# Nanobody design against a BrnT family toxin

The target was a BrnT family toxin from Alphaproteobacteria.

Target sequence: MDLEYDEEKRQRTLRERGLNFSDATKVFDSLEIELVDDRFDYGEVRIISFGQIDDRPVAIVWTPRGTHRRRIISMRYVHEREIEARKRALD

Starting nanobody, numbered sequentially along the chain: QVQLQESGGGLVQAGGSLRLSCAVSGISVSKITAYWYRQAPGKQRELVAIIFLLNVIYYADSAKGRFTISRDNTKNTVYLQMDNLKPEDTAVYYCNAIRRSGSYWGQGTQVTVSS

Structures and outcomes alike were computer predictions, with nothing measured in the lab.

## CDR2 and the target strand around E34

Candidate 1 changed T to R at position 33, F to N at 52, Y to W at 58 and I to Q at 98. Computed binding went down sharply, and the nanobody could not be placed reliably. In the starting design, CDR1's T33 had hydrogen-bonded to target E34. In CDR2, F52 had covered target E34, L35, V36 and I47, while Y58 lay against V36 and V45. CDR3's I98 had only grazed target R70. A polar side chain may have suited that largely hydrophobic patch poorly, but no substitution was isolated.

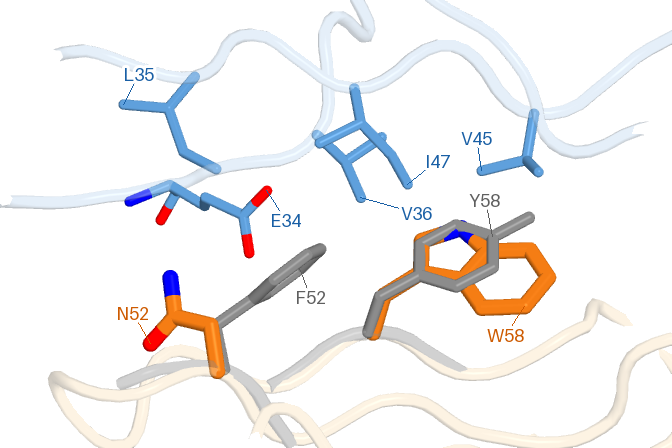
F to N at 52 and Y to W at 58, laid onto the earlier pose near target E34, V36, V45 and I47, with old side chains gray, new ones orange and target residues blue. Only one of the repeated predictions is pictured each time, with dashes for its possible hydrogen bonds; a bond that most other predictions lack is treated as absent in the text.

Candidate 2 changed Y to F at position 35, L to V at 53, L to I at 54 and S to I at 103. The calculation strongly disfavored it and gave no dependable pose. Originally, binder Y35 had rested on target I47, L53 on L31, and L54 on I33 and L90, while S103 hydrogen-bonded to the backbone of T67. Isoleucine could not supply that side-chain bond, although the added β-branching in CDR2 might also have mattered.

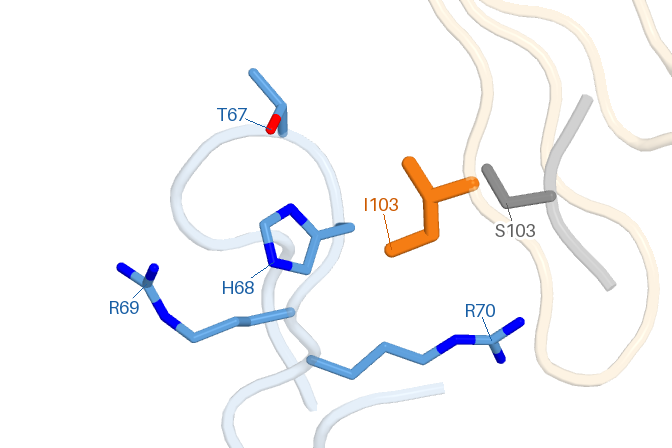
S to I at 103, near target T67, H68 and R70.

Candidate 3 changed L to F at position 53, L to T at 54, G to D at 102 and S to D at 103. The modelled interaction got stronger, and this became the incumbent. Binder F53 extended beyond target L31 to lie along E32, I33 and E34, while T54 kept I33 but not L90. In CDR3, D103 traded the bond to target T67 for a salt bridge with R70, which D102, like the glycine, merely brushed. Binder R100 also gained a hydrogen bond to the backbone of target D29. The broader ring and the charge pair were both plausible contributors.

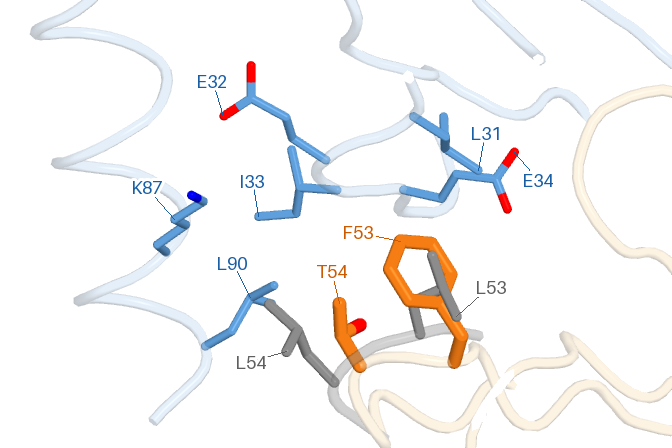
L to F at 53 and L to T at 54, beside target L31 to E34 and L90.

## CDR3 near target D29 and R70, and its CDR2 neighbors

Candidate 4 changed V to Y at position 56, R to Y at 100, S to Y at 101 and D to W at 103. Computed binding fell steeply. Binder Y56 added target L35 to its L90 contact, Y101 reached M1 and T25, and W103 spread across W62, P64, T67, H68 and R70. However, the salt bridge disappeared, along with some of the hydrogen bonding from positions 100 and 101 to target D29. Extra aromatic surface apparently did not replace those polar interactions.

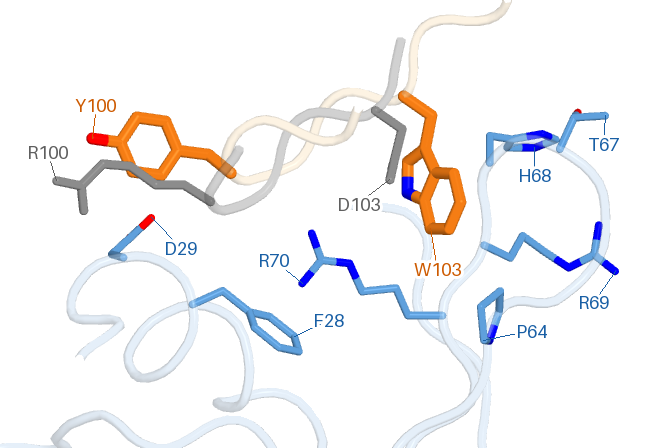
D to W at 103 and R to Y at 100, near target D29, P64, T67 and R70.

Candidate 5 changed F to L at position 53 and D to Y at 102. The modelled interaction got weaker. Leucine held no stable contact where the ring had spanned target L31 to E34, and binder position 102 stayed at the fringe of target R70. The lost ring seemed the likelier cause.

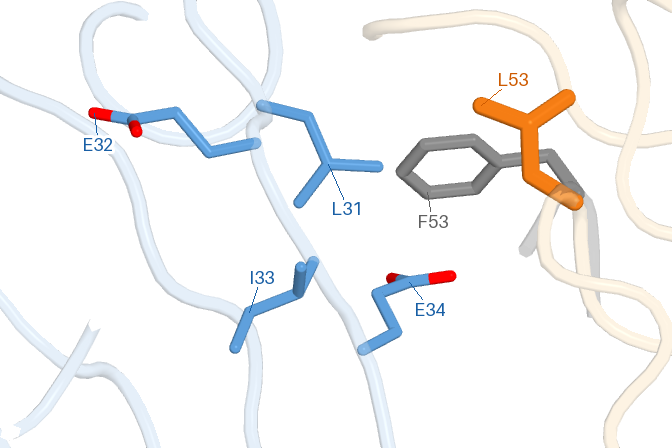
F to L at 53, beside target L31 to E34.

Candidate 6 changed I to L at position 50 and R to V at 100. It was heavily disfavored by the calculation, with its placement left uncertain. CDR2's I50 had only skimmed target V36 and V45, whereas R100 had lain against the acidic D29 and bonded through its own backbone to R70. Valine removed both reach and positive charge, though the change at 50 could have contributed.

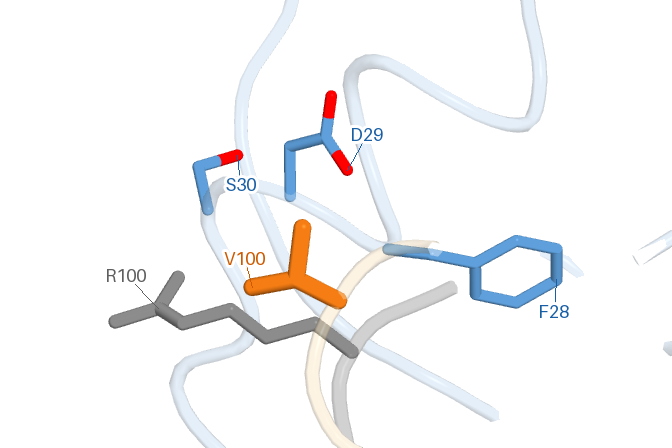
R to V at 100, near target F28, D29 and S30.

Candidate 7 changed F to S at position 52 and D to N at 103. Computed binding dropped a long way. Binder S52 and T54 hydrogen-bonded to the backbone of target E34, but the ring's cover over E34 to V36 was gone, and binder V56 left target L90. Neutral N103 bonded to the backbone of target T67 instead of pairing with R70. The new hydrogen bonds seemed a poor exchange for hydrophobic contact and a charge pair.

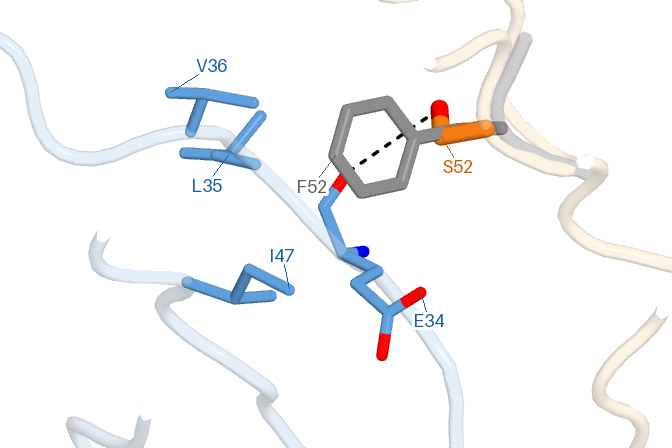
F to S at 52, near target E34, L35, V36 and I47.

Candidate 8 changed F to Y at position 53 and D to N at 103. The modelled interaction became much weaker, and no trustworthy complex emerged. Asparagine again removed the charge facing target R70, so the added hydroxyl on the ring beside target L31 to E34 could not be judged separately.

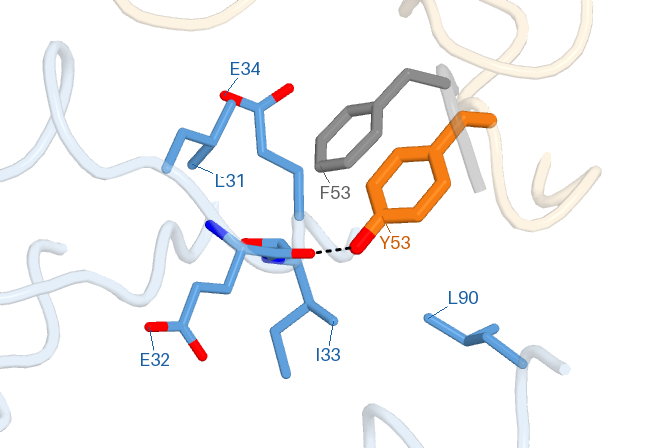
F to Y at 53, beside target L31 to E34 and L90.

Candidate 9 changed F to L at position 52 and R to I at 100. The calculation strongly disfavored the pair and settled on no reliable arrangement. Leucine kept a hydrophobic side chain where F52 had met target E34 to V36. Isoleucine, like valine before it, put an uncharged, branched residue where arginine had met target D29, which cast suspicion on position 100.

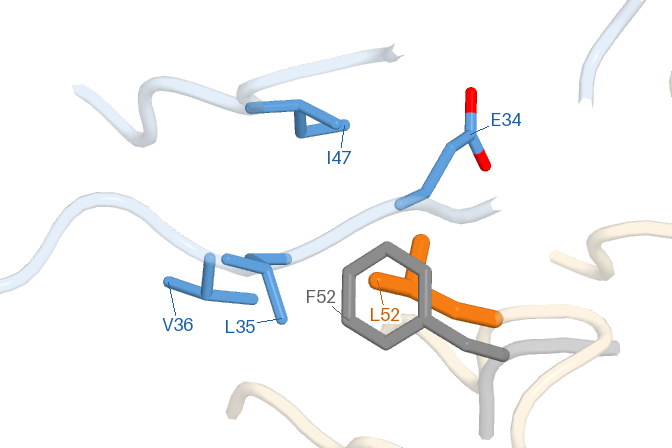
F to L at 52, near target E34, L35, V36 and I47.

Candidate 10 changed I to M at position 50 and D to N at 102. Computed binding went down substantially. Binder M50 pressed against target V36 and I47, where isoleucine had barely reached the surface, and N102 remained marginal to target R70. These contacts did not explain the loss.

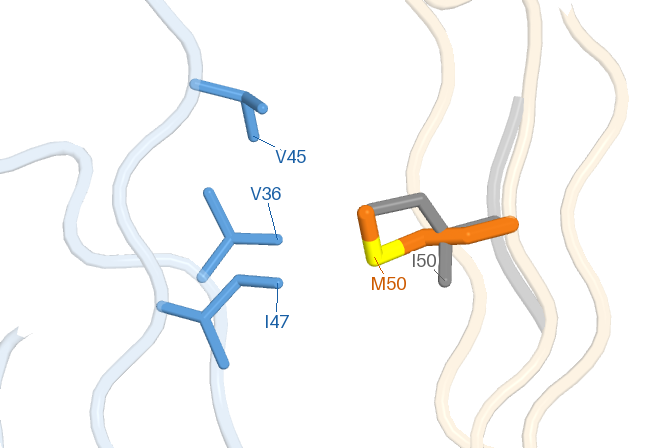
I to M at 50, near target V36, V45 and I47.

Candidate 11 changed F to L at position 53 and D to Y at 103. The modelled interaction weakened greatly. Binder L53 only grazed target L31, Y35 lost I47, and F52 lost L35. Y103 touched target M1, T67, H68 and R70 and hydrogen-bonded to R70, but offered no opposing charge. The fall exceeded that of candidate 5, which shared L53, suggesting that the aspartate mattered more at 103 than at 102.

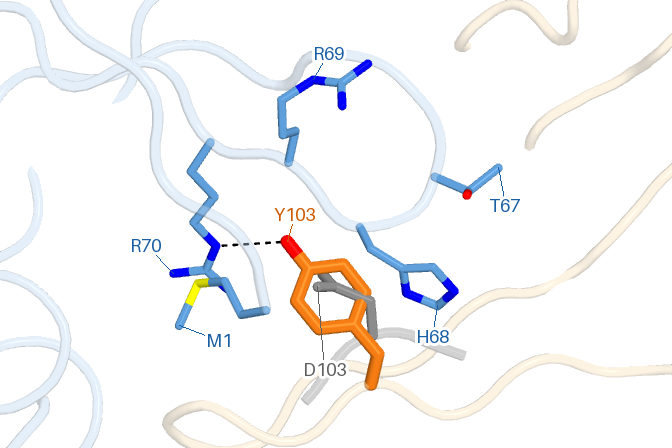
D to Y at 103, near target M1, T67, H68 and R70.

Candidate 12 changed F to M at position 53, T to N at 54, R to L at 100 and S to R at 101. Computed binding plunged, and the pose was unresolved. The substitutions disturbed both the CDR2 residues lying along target L31 to E34 and the CDR3 pair hydrogen-bonded to target D29. Moving the arginine one place along did not preserve the interface in this combination.

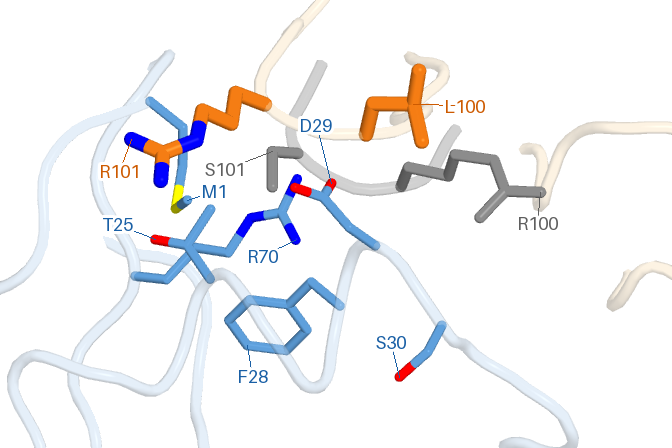
R to L at 100 and S to R at 101, laid onto the earlier pose near target M1, T25, D29 and R70.

## The surfaces around target W62, E34 and V36

Candidate 13 changed I to M at position 98 and D to N at 102. It was favored by the calculation and became the incumbent. Binder M98 settled against target W62, which isoleucine had only brushed, while N102 stayed peripheral to target R70. A flexible, sulfur-containing side chain suits an aromatic ring, making M98 the likelier contributor, though it was never tested alone. Since N102 was acceptable here, M50 looked more responsible for the loss in candidate 10.

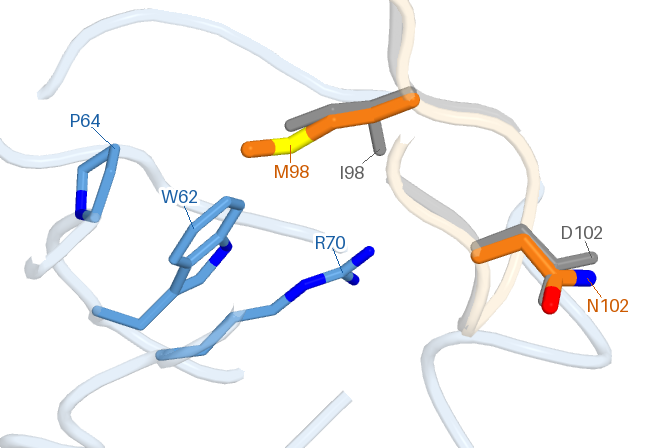
I to M at 98 and D to N at 102, near target W62, P64 and R70.

Candidate 14 changed Y to N at position 35, F to Y at 52, T to V at 54 and S to G at 101. The modelled interaction got far weaker, without a credible pose. In the incumbent, binder Y35 and F52 both met target I47, T54 touched I33 and L90, and S101 touched M1 and hydrogen-bonded to D29. Losing the ring at 35 or the hydroxyl at 101 could have hurt, but the causes were inseparable.

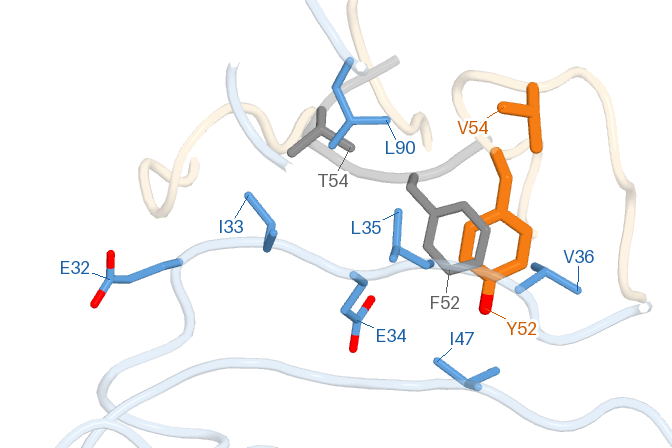
F to Y at 52 and T to V at 54, near target E32 to V36, I47 and L90.

Candidate 15 changed F to L at position 52 and R to K at 100. Computed binding stayed about level, so the incumbent remained. Binder L52 kept target E34 and L35 but released V36 and I47. Nearby, binder I50 gained target V45, T54 bonded to the backbone of E34, and V56 left L90. K100 kept the D29 contact and the backbone bond to R70, losing only the hydrogen bond to D29's backbone. The contrast with candidate 9, although on an earlier incumbent, suggested that position 100 needed a long, positive side chain.

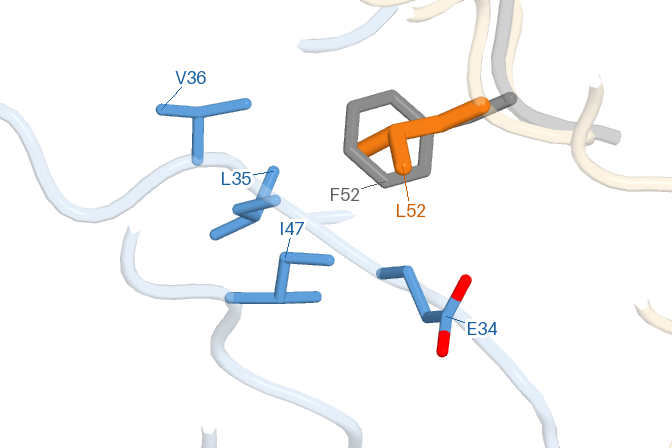
F to L at 52, beside target E34, L35, V36 and I47.

Candidate 16 changed V to I at position 56 and R to K at 100. The calculation was essentially indifferent, and neither was carried forward. Binder I56 touched target L90 as valine had, and K100 behaved as before. Lysine again appeared an adequate substitute beside target D29.

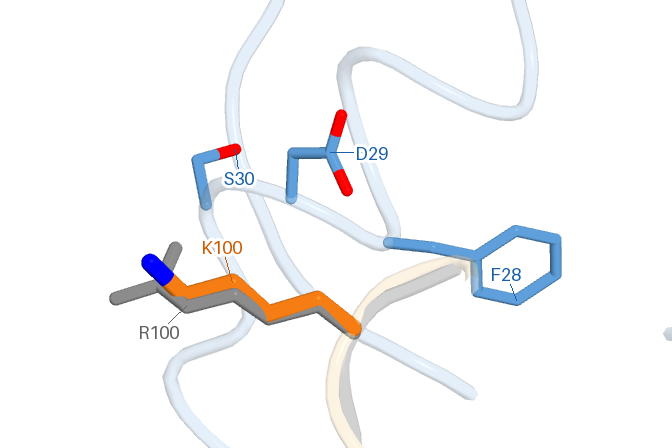
R to K at 100, near target F28, D29 and S30.

Candidate 17 changed F to M at position 52 and T to E at 54. Computed binding went down markedly. Binder M52 retained the ring's target partners, while E54 kept target I33 and L90 and added contact with E34, including a bond to its backbone. Lost contacts therefore offered no explanation. Repulsion from target E32 and E34 was one possibility.

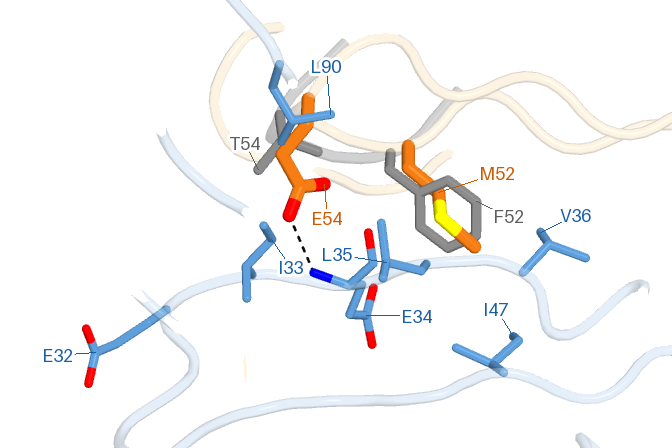
F to M at 52 and T to E at 54, near target E32 to V36, I47 and L90.

Candidate 18 changed T to N at position 33, I to L at 50, V to I at 56 and D to S at 103. The modelled interaction became considerably weaker. Binder N33 still bonded to target E34, I56 still met L90, and L50 only skimmed I47. S103 gave up the R70 salt bridge and scarcely reached target T67, while the unchanged F53 lost target E32 to E34. Both features introduced in candidate 3 had thus eroded, which probably accounted for the decline.

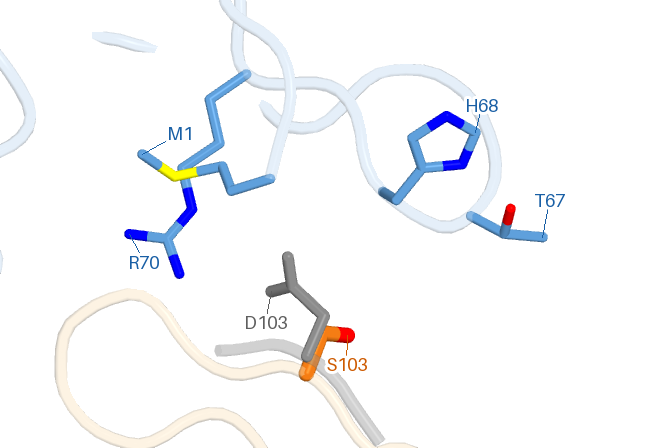
D to S at 103, near target M1, T67, H68 and R70.

Candidate 19 changed T to S at position 33 and F to L at 52. Computed binding went up, making this the incumbent. Binder S33 preserved the hydrogen bond to target E34, and L52 again kept only E34 and L35. Binder I50 gained target V45, T54 bonded to the backbone of E34, and V56 moved from L90 to V36. Much of this had also occurred in candidate 15 without a gain, so the smaller serine may have helped, alone or together with leucine.

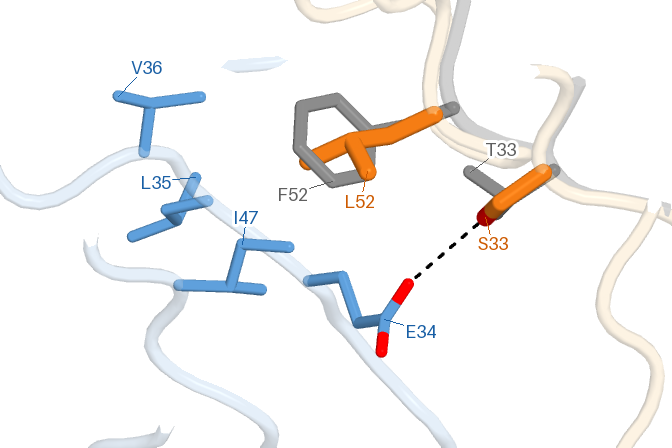
F to L at 52 and T to S at 33, near target E34, L35, V36 and I47.

## What the target wants from a binder

Candidate 19 was the best design, with a confidently predicted interface and computed binding far above the start. It differed from the starting nanobody by S33, L52, F53, T54, M98, N102 and D103.

Its sequence: QVQLQESGGGLVQAGGSLRLSCAVSGISVSKISAYWYRQAPGKQRELVAIILFTNVIYYADSAKGRFTISRDNTKNTVYLQMDNLKPEDTAVYYCNAMRRSNDYWGQGTQVTVSS

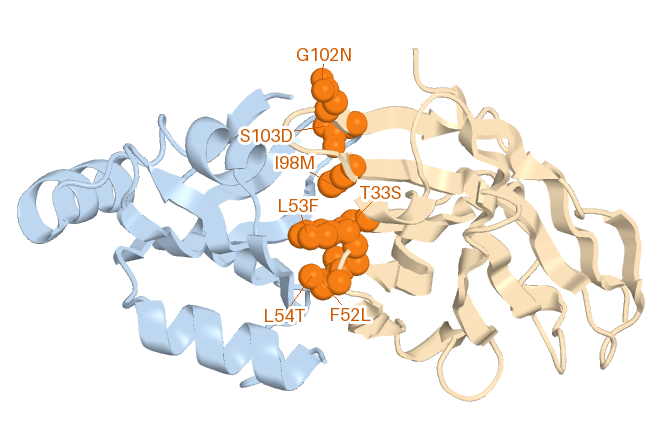
The whole final complex, with the target pale blue, the binder pale orange and side chains that differ from the start as orange spheres.

Along target L31 to V36, the predictions favored phenylalanine at binder position 53, leucine or phenylalanine at 52, and small hydroxyl-bearing residues at 33 and 54 that could bond to target E34. Binder Y35, L47, I50, V56 and Y58 covered the hydrophobic patch of target V36, V45 and I47.

In CDR3, the predictions favored methionine at 98 against target W62, arginine or lysine at 100 and serine at 101 beside target D29, and aspartate at 103 paired with target R70. Position 102 made little contact. Framework R45 and W105 bonded to the backbone of target G66 and T67 respectively, and were never varied.

Every candidate that replaced D103 or F53, replaced I50, or put an uncharged residue at 100 was disfavored. So were those with a small polar residue at 52 or glutamate at 54. All of these came with other substitutions, so the individual preferences remained inferences. Overall, the predictions favored preserving the matched charges and close fit over adding bulky side chains for extra contact.